# Designing a minibinder for a bacterial ferritin-like protein

The target is a bacterial protein containing a ferritin-like domain. Its site is mostly helical, with hydrophobic residues such as L6, L20, M49 and W77, polar ones such as R7, Q10 and E13, and loops around P31 and H89.

Target sequence: MLVDTLRQIQREEHQHMAVLRKATETLGGDPTAMTPWADVAAVKSQGVMQVLTDPRTTTSQCLSAILTLELEDNDAWAMLIELTRKAGHPMIAGDFEQALREEEEHLSAIRTILKENLLAQVD

Starting binder, 65 residues: PPPISPELREHLAAAFRSEVNLRFILAYYEGLVEGDPELAEEALEGFEAYNENPEIDLDEFFEDD

Structure prediction before any mutation:
């Protein structure tokens, strides 16, 4: 259950990486650019990895940390869609909207598993 | 075609960075949950290398499904 969910999300994240790379190249950007916004994203991810690598953390604590990244990722896609549309690229924004729908499913799946784990501890 | 706006350029790079990092984090956690220390170690090493140098070749870390 958890492992299958993690594997499915990984496959879809890999596809979303390809969507972003292609769109960025089409628009003349550089997906590897070291920019202030990209550096902020990296710092947030490092904190989550620290939670996962700590041998004292429980499954619920690790899922909670992953959930924060999924929440931020959903918001980042939503903001990116708005910026892309305002910049005059509605077809690319449409591709991003498809990716956001899958990201919303990722968030829901992680939240559901976290909830199940927390509730099981009460019983 | 007009040059990409600075704001769009920044947010495209930020979104890409986040997707790659999430990909590594999920691989690490899969390895942890499965009890596969090689998978977890490879994911952590890739995560650290990528965040030191985002220009590394990601294909070396993510094998085809």
């Amino acid at each position: 259950m958890l492992v299958d969910t993690l594997r499915q999300i990984q496959r879809e994240e890999h596809q979303h990486m390809a969507v972003l790379r292609k769109a960025t190249e089409t628009l003349g950007g550089d997906p590897t650019a070291m920019t202030p916004w990209a550096d902020v994203a990296a710092v947030k991810s490092q904190g989550v990895m620290q939670v996962l690598t700590d041998p004292r953390t429980t499954t619920s604590q690790c899922l909670s940390a992953i959930l924060t990244l999924e929440l931020e990722d959903n918001d980042a896609w939503a903001m990116l869609i708005e910026l892309t549309r305002k910049a005059g690229h509605p077809m690319i924004a449409g591709d991003f909207e498809q990716a956001l729908r899958e990201e919303e499913e990722h968030l829901s799946a992680i939240r559901t598993i976290l909830k199940e784990n927390l509730l099981a501890q009460v019983d | 075609p007009p040059p990409i706006s600075p704001e769009l350029r920044e947010h495209l790079a930020a979104a890409f960075r986040s997707e790659v990092n999430l990909r590594f984090i999920l691989a690490y956690y899969e390895g942890l949950v499965e009890g596969d220390p090689e998978l977890a170690e490879e994911a952590l090493e890739g995560f650290e290398a990528y965040n030191e140098n985002p220009e590394i070749d990601l294909d070396e870390f993510f094998e085809d499904d």

All structures and outcomes here are computed, and none has been tested experimentally. Substitutions always refer to the binder, and each variant is compared with the template, the best design so far.

## 1. Y29→T/L44→D

Binder Y29, in the first helix, touches target L6, L52, C62 and I66. Binder L44, in the second, touches target M49 and T53. How does Y29→T/L44→D affect predicted affinity?

There is no discernible effect. T29 keeps target L6 and I66, and D44 keeps M49, suggesting that neither large side chain is essential.

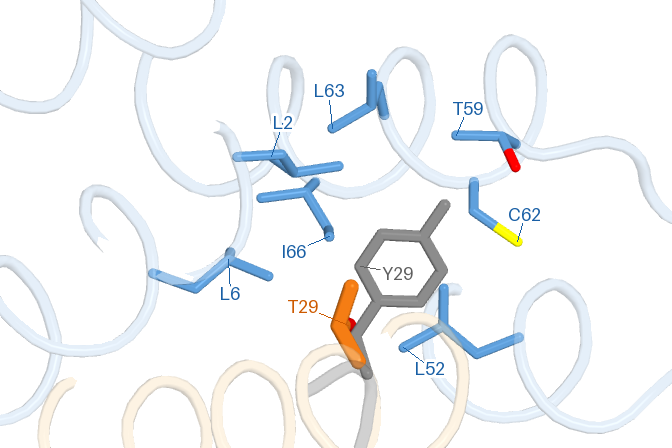
Y29→T (old side chain gray, new orange) among target L6, L52, C62 and I66 (blue). Dashes in these pictures mark polar contacts in a single prediction; the description keeps to bonds found in a majority of the models.

## 2. R9→Q/Y29→F

Binder R9, early in the first helix, has no stable contact, while Y29 lies against target L6, L52, C62 and I66. What does R9→Q/Y29→F do to predicted binding?

It strengthens it, and this variant becomes the template. Q9 touches target G29 and hydrogen-bonds to the D30 backbone. F29 trades target L52 for L2 and L63. Both the new bond and a ring without a hydroxyl in hydrophobic surroundings may help.

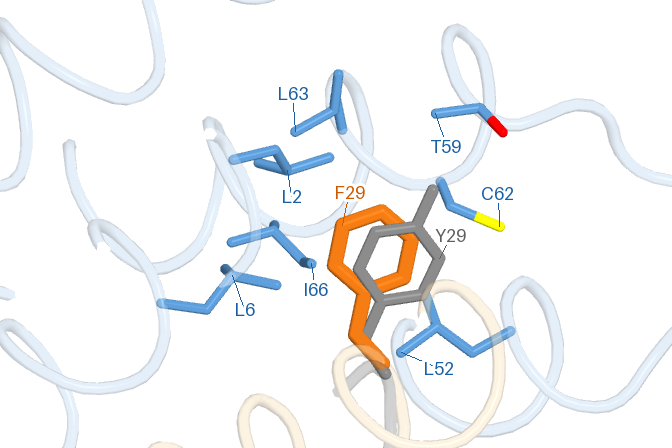
Y29→F with target L2, L6, L52, C62, L63 and I66.

## 3. E10→R/E19→Q

In the first helix, binder E10 hydrogen-bonds to target T35 and the W37 backbone. Binder E19 bonds to target W77 but sits near acidic E13, D73 and E103. Would E10→R/E19→Q strengthen the modelled grip?

No, it weakens it. Q19 removes the like-charge pairing and bonds to target E13, W77 and E103, but R10 loses both hydrogen bonds. Arginine cannot accept them as glutamate does, which may explain the drop, though neither substitution is tested alone.

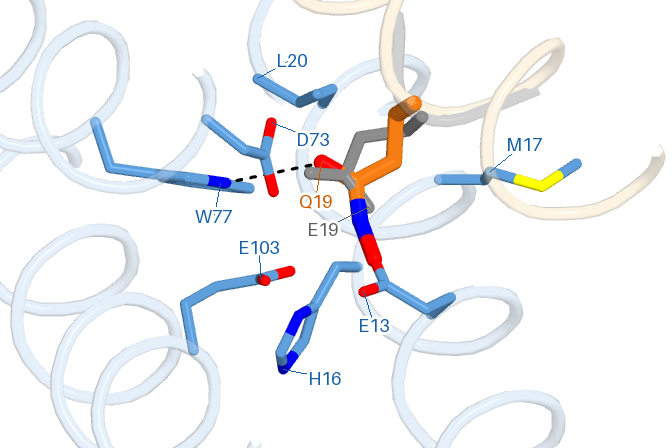
E19→Q with target E13, D73, W77 and E103.

## 4. L8→E/P54→L

Binder L8, in the first helix, rests on target L83 and T84, and loop residue P54 on target M34. Does L8→E/P54→L give better predicted affinity than the template?

No, about equal. E8 touches target T84 and A87 and hydrogen-bonds to H89, while L54 loses contact. Gains and losses may cancel.

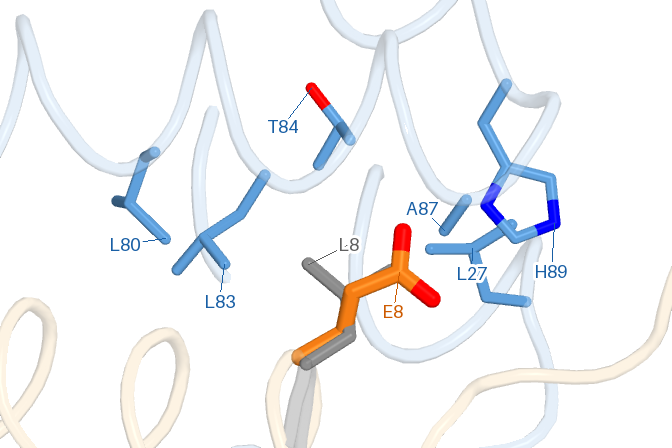
L8→E with target L83, T84, A87 and H89.

## 5. L32→T/E34→L

Late in the first helix, binder L32 grazes target L52, while E34 touches target V3 and forms a salt bridge with R7. Is L32→T/E34→L expected to damage the interface?

No, predicted binding holds. Binder T32 makes no lasting contact, and L34 keeps only target V3. The salt bridge seems dispensable, perhaps because binder E30 also pairs with target R7.

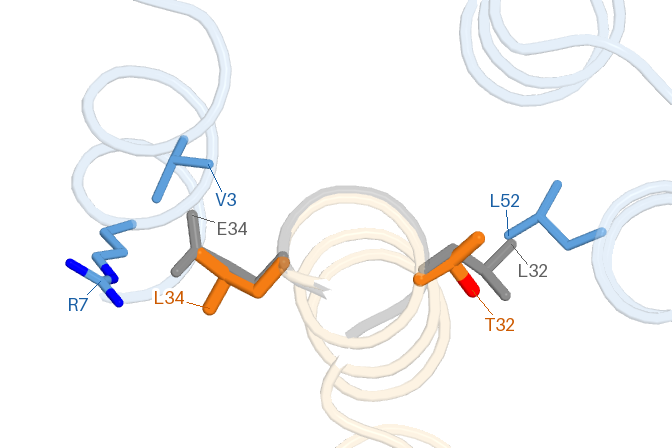
L32→T/E34→L with target V3, R7 and L52.

## 6. R23→E/F29→D

Binder R23, midway along the first helix, hydrogen-bonds to target Q10 and touches M17. F29 occupies the patch around target L6 and I66. Is R23→E/F29→D predicted to bind better or worse?

Neither, it is about the same. E23 bonds to target H14 instead, and D29 retains only L6 and I66. A charge among hydrophobic residues is usually costly, and the contacts do not explain this tolerance.

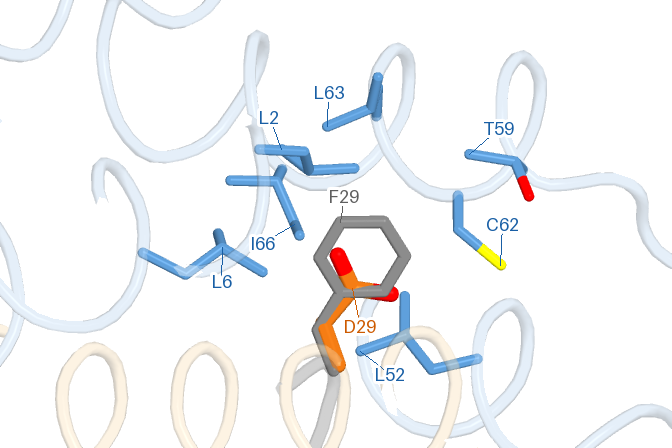
F29→D with target L2, L6, C62, L63 and I66.

## 7. L8→N/R23→K

Binder L8 contacts target L83 and T84, and R23 contacts target Q10 and M17. What effect does L8→N/R23→K have on computed affinity?

None that stands out. N8 hydrogen-bonds to target T84, while K23 touches Q10 and H14 without bonding. Both positions appear to accept varied polar side chains.

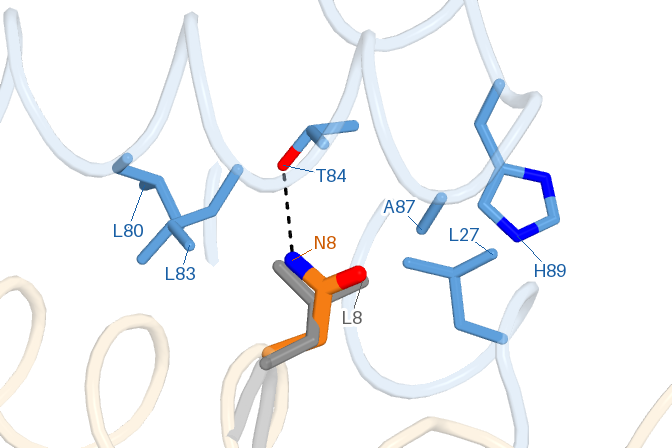
L8→N with target L83 and T84.

## 8. L8→E/F16→Y

Binder L8 lies on target L83 and T84, and F16, in the first helix, on target M17, R21 and P31. What does L8→E/F16→Y do to modelled binding?

It strengthens it, making this the new template. E8 keeps both neighbors, adds target A87 and hydrogen-bonds to H89. Y16 keeps its packing and bonds to target R21. Binder E7 and P2 also gain contacts. Each substitution supplies a polar partner without sacrificing packing, a plausible benefit. L8→E brings no net gain alongside P54→L, so Y16 may matter, but neither is isolated.

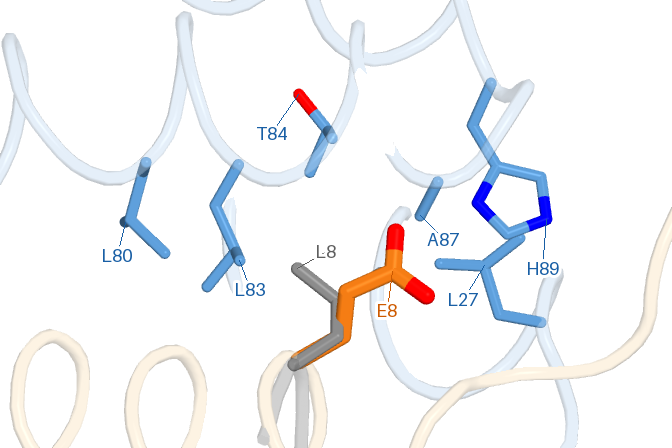
L8→E with target L83, T84, A87 and H89.

## 9. P3→D/D64→L

In the binder's terminal loops, P3 brushes target L27 and H89, and D64 has no regular partner. Would P3→D/D64→L tighten the predicted grip?

No, it stays roughly where it was. D3 remains peripheral and L64 only skims target H14. Binder P2 loses target G88 and H89, so those contacts probably contribute little.

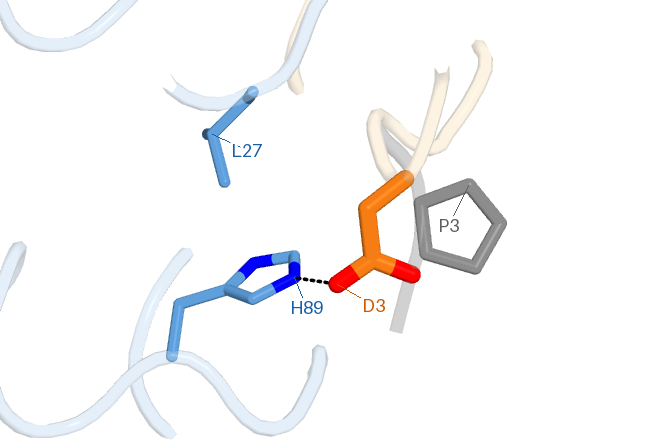
P3→D with target L27 and H89.

## 10. A15→Q/L58→I

Binder A15, in the first helix, touches target L20, and loop residue L58 just reaches target M17. Does A15→Q/L58→I improve computed affinity?

No, it is about equal. Q15 adds target W77, L80 and a hydrogen bond to D73, while I58 stays marginal. The cost of stripping water from glutamine may offset its contacts.

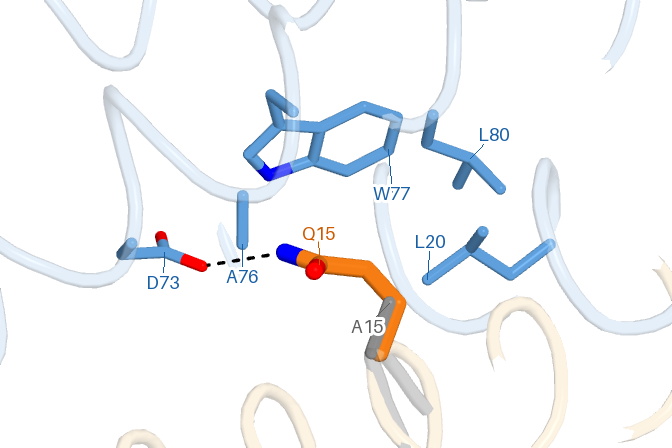
A15→Q with target L20, D73, W77 and L80.

## 11. P2→S/A15→Q

Binder P2 touches target G88 and bonds to H89 through its backbone, while A15 meets target L20. Does P2→S/A15→Q harm the modelled interface?

No, binding is expected to hold. S2 preserves the backbone bond, which needs no particular side chain, and Q15 again reaches target D73, W77 and L80.

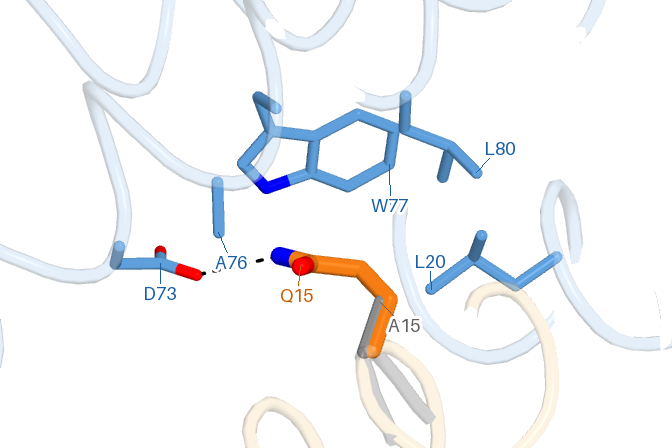
A15→Q beside target L20, D73, W77 and L80.

## 12. A15→Q/E55→S

Binder A15 touches target L20, and loop residue E55 sits near the like-charged target D30. Should A15→Q/E55→S bind better or worse in the prediction?

Neither. S55 removes the charge and hydrogen-bonds to target T32, while Q15 adds A76 to its earlier contacts. Any repulsion at this loop is probably mild.

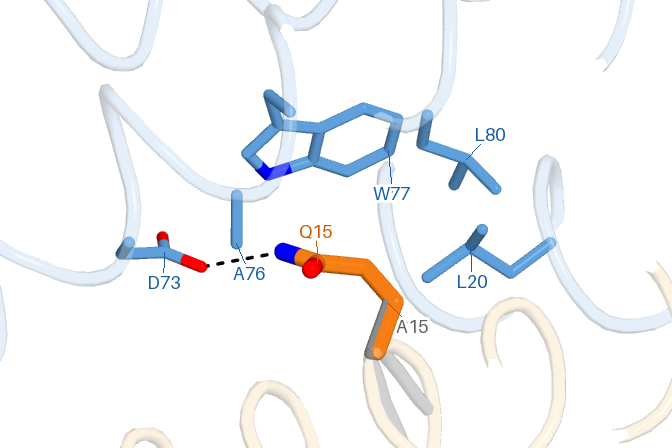
A15→Q with target L20, D73, A76, W77 and L80.

## 13. P2→S/E55→S

Binder P2 meets target G88 and H89, and E55 lies near target D30. How does P2→S/E55→S change predicted affinity?

Not discernibly. S2 bonds to target H89 and S55 to target T32. Such peripheral bonds may be worth little more than bonds to water.

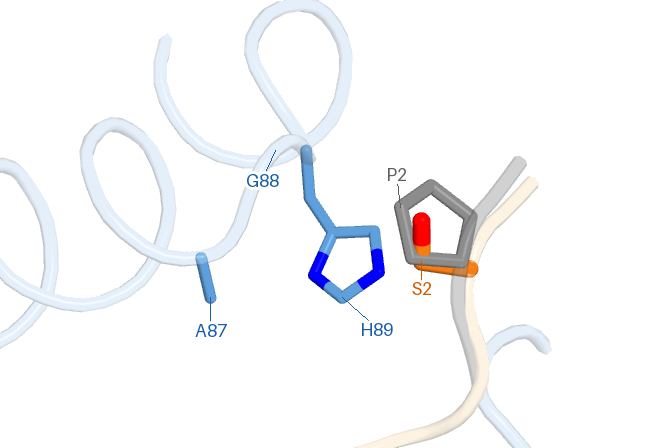
P2→S with target G88 and H89.

## 14. P3→D/D59→E

Binder P3 lightly touches target L27 and H89, and loop residue D59 has no consistent contact. What does P3→D/D59→E do to computed binding?

Nothing notable. D3 forms a backbone hydrogen bond with target L27, binder P2 again loses its contacts, and E59 stays unengaged. The N-terminus seems free to rearrange.

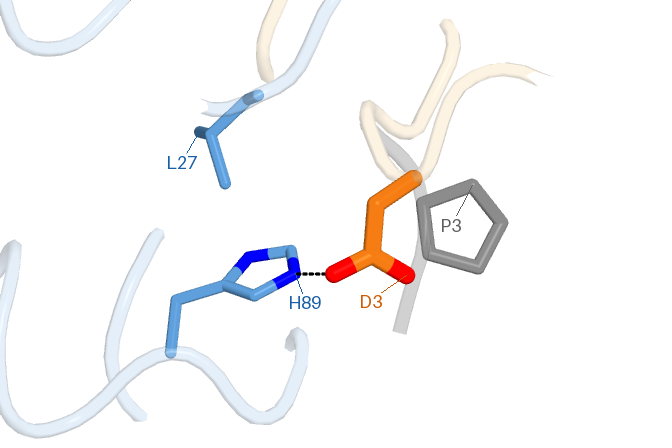
P3→D beside target L27 and H89.

## 15. E34→D/F47→Y

Binder E34 touches target V3 and pairs with R7. Binder F47, in the second helix, rests on target S45, Q46 and M49. Would E34→D/F47→Y strengthen the modelled grip?

No, it stays about level. D34 keeps both contacts, and Y47 hydrogen-bonds to target S45 and the Q46 backbone. These bonds may simply replace ones to solvent.

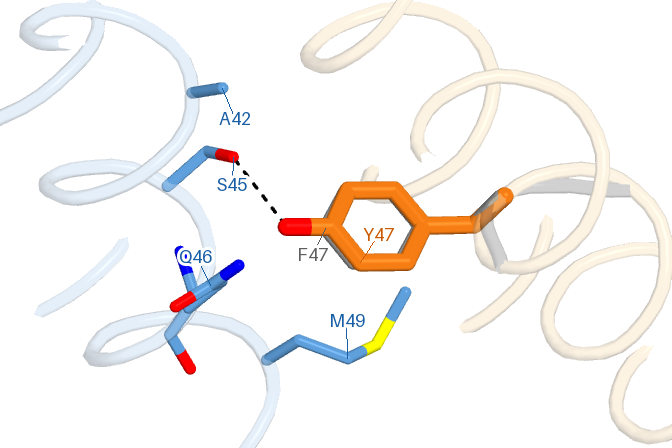
F47→Y with target S45, Q46 and M49.

## 16. L26→Y/E55→F

Binder L26, in the first helix, touches target I9 and Q10, while E55 neighbors target D30. Does L26→Y/E55→F offer better predicted affinity?

No, about equal. Y26 adds target L6, I66, I110 and a hydrogen bond to E70, and F55 touches target T32. There is apparently room for a ring at 26, but the contacts leave the lack of gain unexplained.

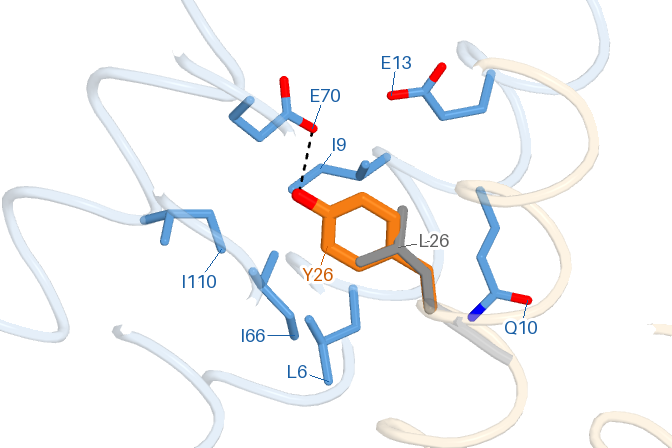
L26→Y with target L6, I9, Q10, I66, E70 and I110.

## 17. E7→D/E8→P

Near the start of the first helix, binder E7 touches target L83. E8 touches target L83, T84 and A87 and bonds to H89. Is E7→D/E8→P expected to damage the interface?

Yes, predicted binding suffers. D7 loses contact, P8 only grazes target A87, and binder P2 and I4 lose contacts too. Aspartate may be too short, and proline cannot replace the side-chain hydrogen bond and may distort the helix. Their effects cannot be separated.

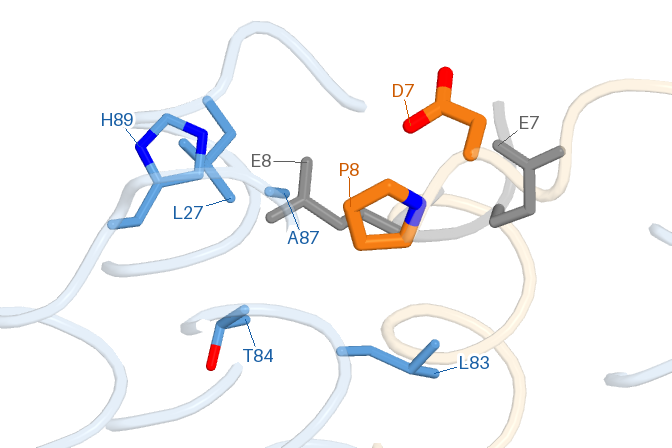
E7→D/E8→P with target L83, T84, A87 and H89.

## The resulting design

Variant 8 is the best overall. It carries L8→E/R9→Q/F16→Y/Y29→F, has a confidently modelled interface and is predicted to bind better than the starting design.

Final binder: PPPISPEEQEHLAAAYRSEVNLRFILAYFEGLVEGDPELAEEALEGFEAYNENPEIDLDEFFEDD

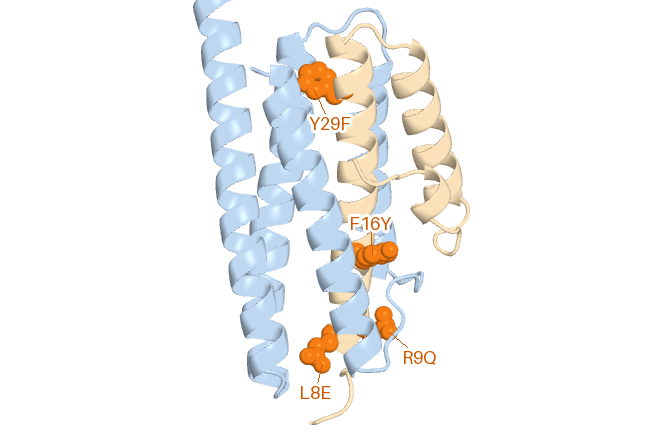
The final complex, with the target pale blue, the binder pale orange and the substituted side chains as orange spheres.

## What this target wants

The predictions favor a long first helix with hydrophobic residues along the site: binder L12 against target T24, L80 and F96, V20 against M17, I25 against V48 and M49, and Y28 against M49 and L52. These are never varied, so their importance is inferred from contacts alone.

They also favor polar partners around that packing: binder E8 for target H89, Q9 for the D30 backbone, E10 for T35 and W37, and Y16 for R21. The preferred design has phenylalanine at binder position 29, although smaller polar residues are tolerated. Because substitutions come in pairs, individual credit remains uncertain.

The tested changes at binder positions 15, 23, 26, 34 and 47 and in the C-terminal loop bring no predicted gain, even when they add contacts. The combinations to avoid are E10→R/E19→Q and E7→D/E8→P, both of which strip hydrogen bonds from the early part of the first helix.